# Shaping a Minibinder for an HPt Domain

The starting design is a 90-residue minibinder that lays two of its helices against a helical face of an HPt domain-containing protein from Pichia kudriavzevii.

Target: MSVTQETLENSKLINWTIFQEILLMDEDEEGFAFSLIETFVEQAKDTFTKIEELLGDNNGDTEDNLRQLSQLGHYLKGSAAALGLQMVQNECERIQNYGKKESVAYEDDPLVANANTPQDWLRCCSSAFQQAKIYFEESRQLLSGYFRAPL

Starting design: MGAYRRLKRFLRRNRRGSRYVAIIEILLDEIYEYLKDKFDDDDDDDDDDEVEDVIDEIFEFIYDKLVELFERGDPRQAVLVVFQIYQKLN

Predicted complex (target, then binder):
């Protein structure tokens, strides 16, 4: 699929206002934008592995696992925000907030509206994480197409 | 006034259309919020003054680096430095 600037401008995956500024930095040195995104992709894959382990830790301390999930969600949220990957950012923010058992901005989701126990919050984190992985993969493929290079 | 606020003020003074300042501010805000959130979860050292002192030391380091890079006319490197610092917080 051919990915052009117009494709990025129209994609919900991309905050074009922020991402455009990243692309403009390449006027100073070719390949700068791509290298930032490569760094993010590597960082995200490593962090996803840690999130998978926490979500699969059936014998662990659920409260401590929620706390760590919140920290990892927050970590990826910041990286995604800086690059204008807004759907990834939004889902990582959900993970951050669900790990803190916060629901106010998300009460339209029945899973969240009914969350009460620590296990309920783990399910909320798991749901947001699956969505984050989908948006991450879609974003990675979109940008790989745009840059015509593997991310 | 802590180093974080001093750094934000410095960046505002350097905003003459610099795209780099916008990205750096996003990263710095996220670093600050991440550190506050991380240290609030370490209950044994949950004194606001102790947490703020640690965060302030980190931001003094960042401030010195960014001022140096901006004075050399290398704001692109400033973006890389801040991004790499954020990566190391995990």
């Amino acid at each position: 699929m051919s990915v052009t600037q117009e494709t990025l401008e129209n994609s919900k995956l991309i905050n074009w206002t922020i991402f455009q500024e990243i692309l403009l930095m390449d006027e100073d040195e070719e390949g700068f934008a791509f290298s930032l995104i490569e760094t993010f992709v590597e960082q995200a894959k490593d962090t996803f592995t840690k999130i998978e382990e926490l979500l699969g830790d059936n014998n662990g301390d659920t409260e401590d696992n929620l706390r760590q999930l919140s920290q990892l969600g927050h970590y990826l949220k910041g990286s995604a925000a800086a690059l204008g990957l807004q759907m990834v950012q939004n889902e990582c923010e959900r993970i951050q907030n669900y790990g803190k058992k916060e629901s106010v901005a998300y009460e339209d989701d029945p899973l969240v509206a009914n969350a009460n126990t620590p296990q309920d919050w783990l399910r909320c984190c798991s749901s947001a994480f699956q969505q984050a992985k989908i948006y991450f993969e879609e974003s990675r493929q979109l940008l790989s197409g745009y840059f015509r290079a593997p991310l | 006034m802590g180093a974080y606020r001093r750094l934000k003020r410095f960046l505002r003074r350097n905003r003459r259309g610099s795209r780099y300042v916008a990205i750096i501010e996003i990263l710095l805000d996220e670093i600050y919020e991440y550190l506050k959130d991380k240290f609030d979860d370490d209950d044994d050292d949950d004194d606001d003054d102790e947490v703020e002192d640690v965060i302030d030391e980190i931001f003094e380091f960042i401030y010195d680096k960014l001022v140096e890079l901006f004075e050399r006319g290398d704001p692109r490197q400033a973006v890389l430095v801040v991004f790499q610092i954020y990566q190391k917080l995990n």

On binder helix 2, Y20, I23, I26 and L27 cover a hydrophobic patch formed by target I18, I22, M25, A81 and A82. Binder R19 pairs with target D28, and binder Y34 rests against target Q71, H74 and Y75. Binder helix 4 runs from target E29 and F32, past L36 and T39, to Y75.

All structures and outcomes here are computed predictions of the interface, not measurements. Mutations are always in the binder, and each variant is compared with the template, the best design so far.

## 1. Positions 37, 76, 86 and 87

With D37R, R76Q, Y86F and Q87N, would you predict a stronger or weaker binder?

Result: Weaker, so the template stays. In the template, binder R76 forms a salt bridge with target E29, and binder Y86 hydrogen-bonds to the backbone of target H74 and Y75. Glutamine lacks the charge and phenylalanine the hydroxyl, but the variant cannot be placed reliably, so the cause is uncertain.

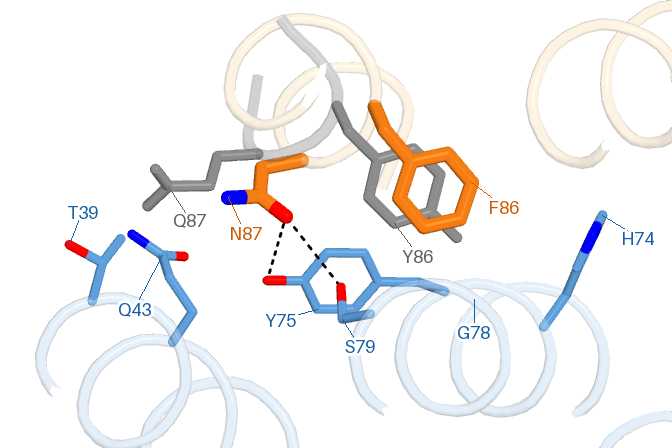
Y86F and Q87N near target Q43, H74 and Y75, with old side chains gray, new ones orange and target residues blue. Throughout, dashed lines are the polar contacts of just the one model drawn; the text counts only contacts that most of the models share.

## 2. Positions 22, 76, 80 and 86

Do A22R, R76Q, L80R and Y86M hurt predicted binding?

Result: No, they help, and all four enter the template. Binder R22 adds a salt bridge to target E21. Binder R80 takes over the bridge to target E29 while still touching F32, and binder Q76 hydrogen-bonds to the backbone of target M25. Binder M86 gives up the tyrosine's hydrogen bonds but stays against target Y75 and G78. The extra charge pairing plausibly suits this acidic edge, though no mutation is tested alone.

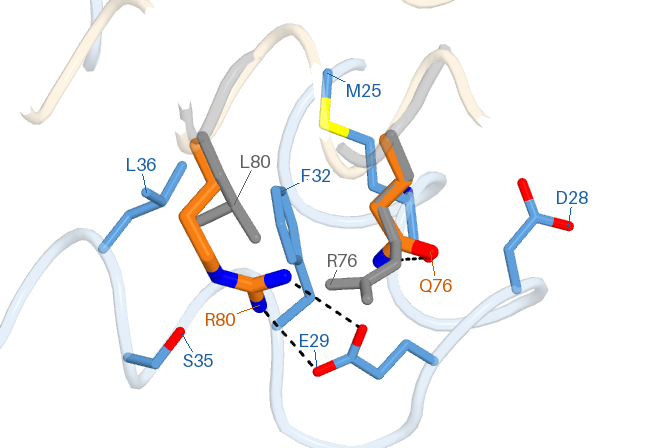
R76Q and L80R beside target M25, D28, E29 and F32.

## 3. Positions 87 and 88

Would Q87L and K88S be expected to disrupt binding to the target?

Result: No, they enhance predicted binding, and both are carried forward. Like the glutamine, binder L87 lies against target T39 and Q43, and its backbone now hydrogen-bonds to target Y75. Binder position 88 has no lasting contact either way, and binder F83 loses target T39 and F40. Leucine may seat the helix end better, but the contacts only partly explain the gain.

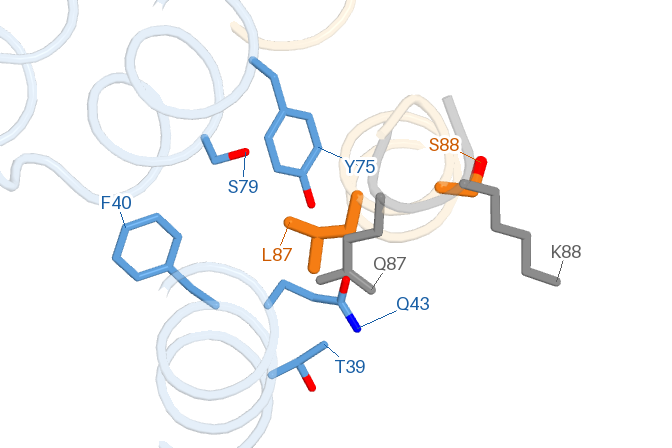
Q87L and K88S with target T39, Q43 and Y75.

## 4. Positions 80 and 83

If R80F and F83I are made, is the modelled binder stronger or weaker?

Result: Much weaker, and the template stands. Binder F80 touches target F32 and L36 but cannot pair with E29. The smaller binder I83 keeps target L36 and loses target L83. Binder R19 also loses its bridges to target E27 and D28, suggesting that added hydrophobic contact does not repay the lost charge pairs and packing.

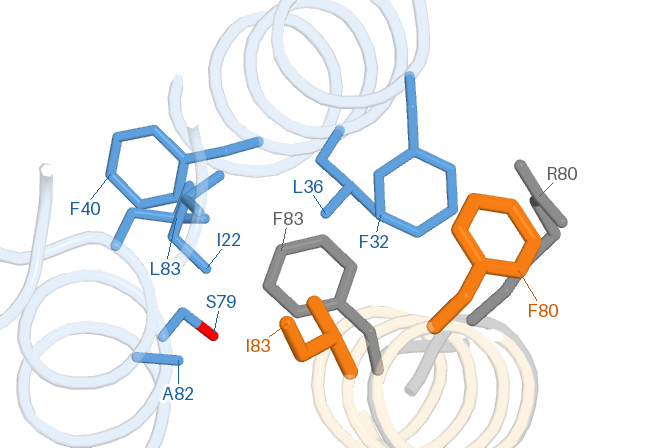
F83I and R80F among target F32, L36, F40 and L83.

## 5. Positions 38 and 80

Do K38E and R80K harm computed binding?

Result: Yes, they hurt it, and neither is kept. Binder K80 retains both the bridge to target E29 and the contact with F32, while binder position 38 only grazes target Q71 before and after. The contacts do not explain the decline. Arginine's flat, charged tip may fit better, or the new glutamate may be unfavorable.

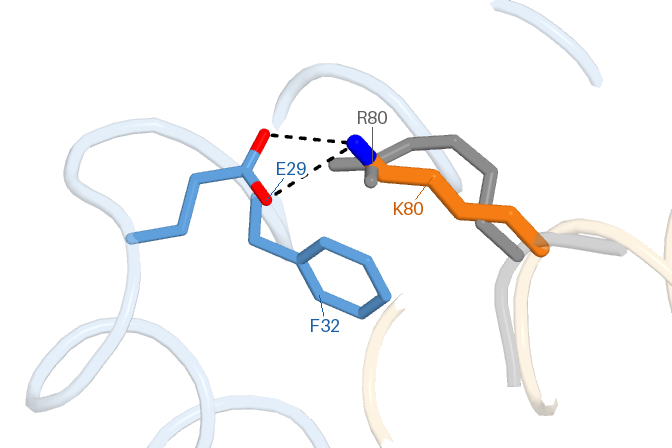
R80K next to target E29 and F32.

## 6. Positions 23 and 67

Would I23V and V67S disrupt predicted binding?

Result: No, it looks undisturbed, and the template is unchanged. Binder V23 no longer reaches target E21 but still covers I22 and M25, apparently the contacts that matter. Binder position 67, on helix 3, makes no regular contact in either form.

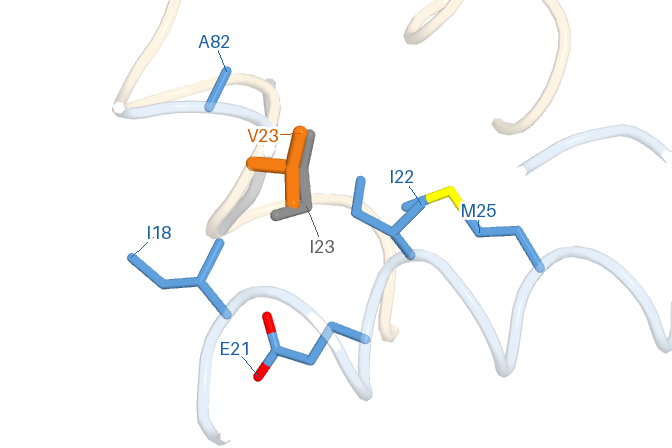
I23V facing target E21, I22 and M25.

## 7. Positions 22, 26, 34 and 90

Given R22H, I26E, Y34W and N90D, would you predict stronger or weaker binding?

Result: Far weaker, so all four are dropped. Binder H22 loses the bridge to target E21, and binder E26 leaves target I18, A81 and A82. Binder W34 gains a hydrogen bond to the backbone of target Q71 but loses Y75. Binder D90 trades hydrogen bonds to target T47 and K50, and contact with Y75, for a K50 salt bridge. The losses seem to outweigh the new bonds.

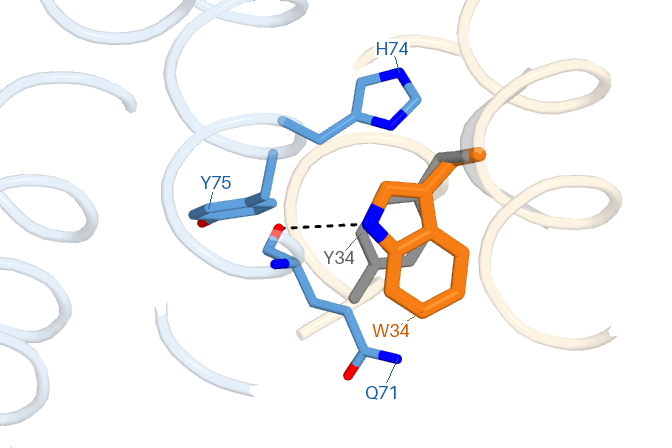
Y34W alongside target Q71, H74 and Y75.

## 8. Positions 19, 27, 34 and 80

Are R19I, L27V, Y34A and R80F expected to hurt binding?

Result: Yes, severely, and the template remains. No dependable binding arrangement emerges. The mutations remove the arginines that pair with target E27, D28 and E29, and shrink side chains resting on target A82 and Y75. Any of these losses could contribute.

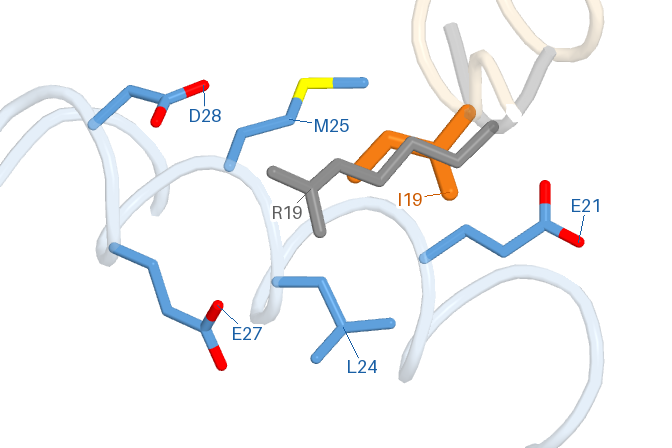
R19I near target L24, M25, E27 and D28.

## 9. Positions 80, 87 and 89

Would R80V, L87T and L89M disrupt binding in the model?

Result: Yes, greatly, and none is adopted. Binder V80 still touches target F32 but gives up the bridge to E29. Binder T87 keeps the leucine's contacts, and binder position 89 still just brushes target Y75. The missing salt bridge is the clearest suspect, although it is not isolated.

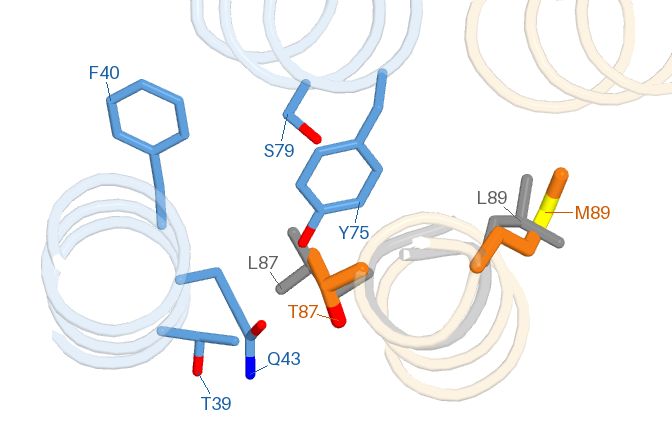
L87T and L89M with target T39, Q43 and Y75.

## 10. Positions 20 and 33

After Y20L and E33R, would you expect a stronger or weaker binder?

Result: Much weaker by prediction, so the template holds. Binder L20 stays on target M25 but has no hydroxyl to bond with D28, and binder R19 loses its bridges to target E27 and D28. Binder R33, like the glutamate, scarcely reaches target H74. The tyrosine may help organize the polar contacts around it.

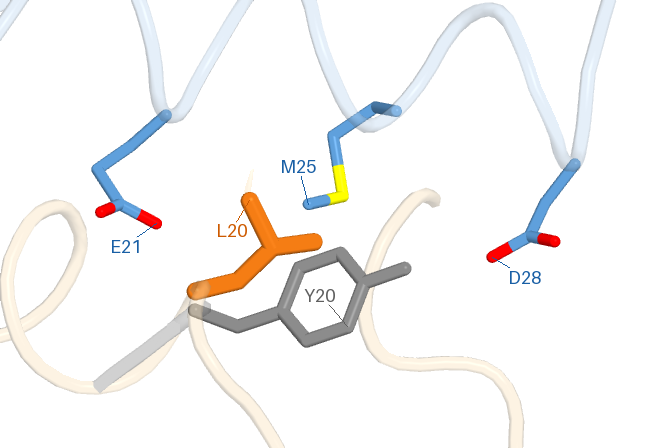
Y20L beside target E21, M25 and D28.

## 11. Positions 19, 23, 27 and 76

Do R19S, I23N, L27N and Q76Y hurt modelled binding?

Result: Yes, and they are set aside. Binder S19 cannot bridge to target E27 and D28, binder N23 loses target E21 and I22, and binder N27 nearly leaves target A82. Binder Y76 hydrogen-bonds to target D28, while binder Y20 loses that bond. Small polar residues probably cover the hydrophobic patch poorly.

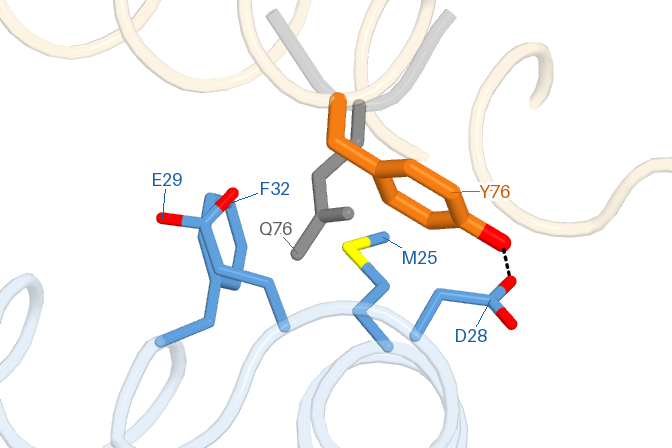
Q76Y among target M25, D28, E29 and F32.

## 12. Positions 62 and 80

Would I62L and R80E be predicted to disrupt binding?

Result: Yes, so the template is retained. Binder position 62 makes no sustained contact before or after. Binder E80 keeps target F32 but replaces the salt bridge with a like charge near target E29, which is probably unfavorable.

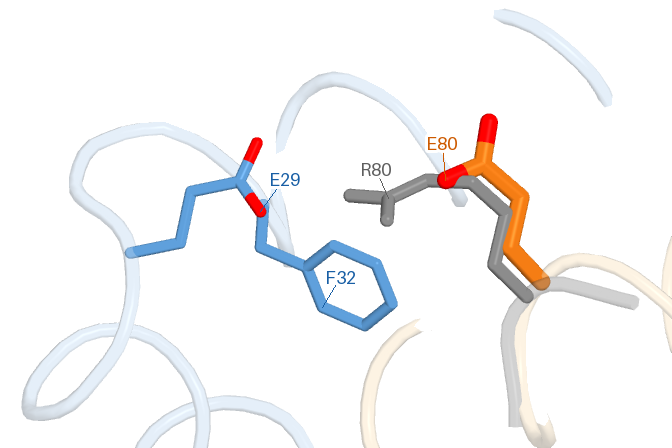
R80E next to target E29 and F32.

## 13. Positions 23, 30, 33 and 80

With I23K, E30L, E33Y and R80N, is predicted binding stronger or weaker?

Result: Far weaker, and nothing carries over. The variant's position on the target is too uncertain to assign contacts. Binder K23 would bring a charge onto target I22 and M25, and binder N80 cannot form a salt bridge with target E29. The effects of replacing binder E30 and E33, near target G78 and H74, are unknown.

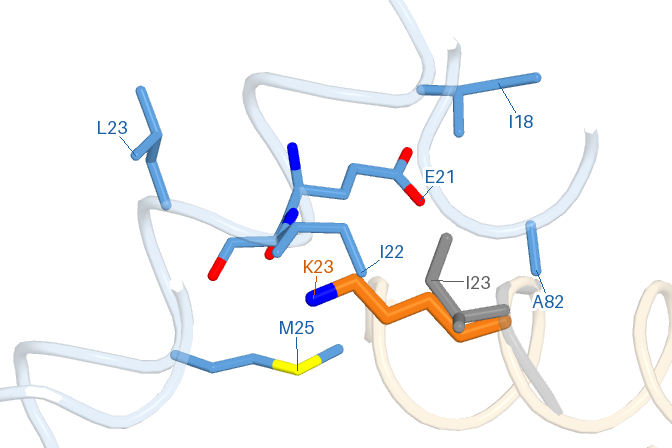
I23K, laid onto the template's pose, with target I18, I22 and M25.

## 14. Positions 26, 86, 89 and 90

Do I26A, M86L, L89N and N90D harm predicted binding?

Result: Yes, and the template stays. Binder A26 no longer reaches target I18, A81 or A82, and binder L86 only skims target Y75 and G78. Binder N89 makes glancing contacts, while binder D90 loses the hydrogen bonds to target T47 and K50. Both helices appear to sit more loosely.

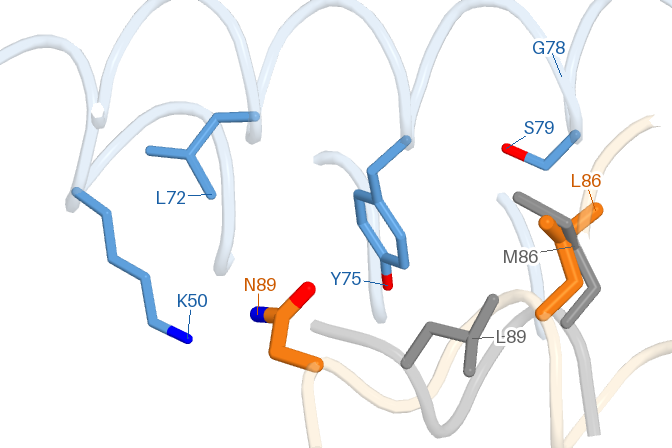
M86L and L89N near target K50, Y75 and G78.

## 15. Positions 23, 26 and 33

Would I23V, I26K and E33D disrupt computed binding?

Result: No, they enhance it, and all three join the template. Binder V23 still covers target I22 and M25. Binder K26 keeps target I18, perhaps through its long carbon chain, but leaves A81 and A82. Binder D33 hydrogen-bonds to target H74, which the glutamate hardly touched. These changes come with a lost bridge from binder R19 to target D28. Since I23V made little difference in variant 6, the gain more likely comes from K26, D33 or both.

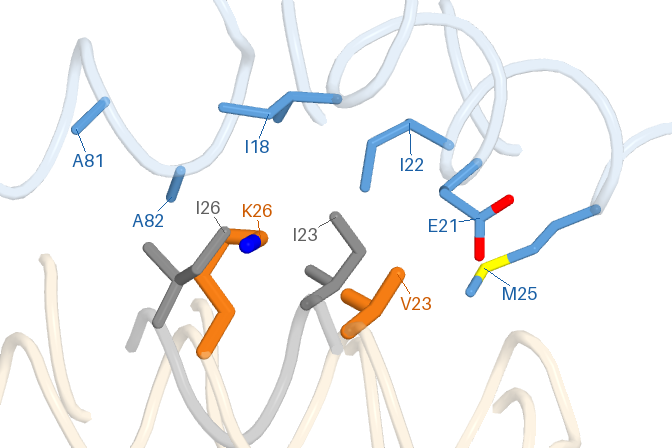
I23V and I26K against target I18, I22, M25 and A82.

## What this target wants

Variant 15 is the best design, predicted to bind far better than the start, with a confidently modelled interface. It carries A22R, I23V, I26K, E33D, R76Q, L80R, Y86M, Q87L and K88S.

Final design: MGAYRRLKRFLRRNRRGSRYVRVIEKLLDEIYDYLKDKFDDDDDDDDDDEVEDVIDEIFEFIYDKLVELFERGDPQQAVRVVFQIMLSLN

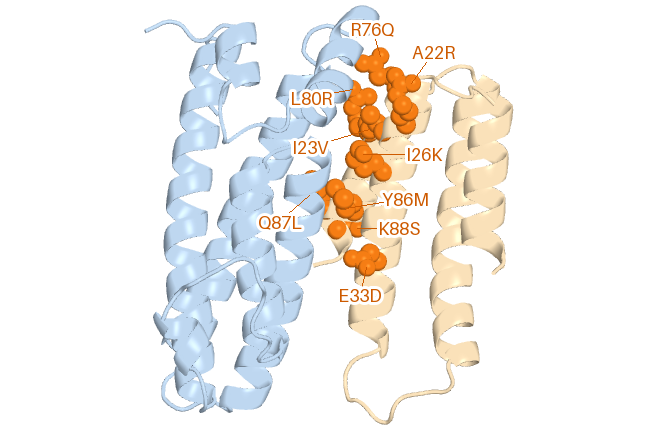
The final complex, with the target pale blue, the binder pale orange and side chains that differ from the start as orange spheres.

The predictions favor a hydrophobic core with matched polar edges, though most evidence comes from grouped mutations. In the core, binder V23 or I23, V79 and F83 cover target I22, M25, F32, L36 and L83. Binder Y34, M86 and L87 pack around target Y75. Binder position 26 does best with lysine, which still reaches target I18.

At the acidic edge, the models favor binder arginines at 22 and 80 for target E21 and E29, with R19 retained nearby. Binder Y20 and Q76 supply hydrogen bonds to target D28 and the M25 backbone. Farther along, binder D33 and D37 engage target H74, D37 pairs with target K100, and binder N90 bonds to target T47.

The predictions argue against replacing binder R80, since every variant that does so fares worse, even with lysine. They also disfavor variants with polar residues at binder position 23, alanine or glutamate at 26, aspartate at 90, or the loss of either tyrosine at 20 and 34.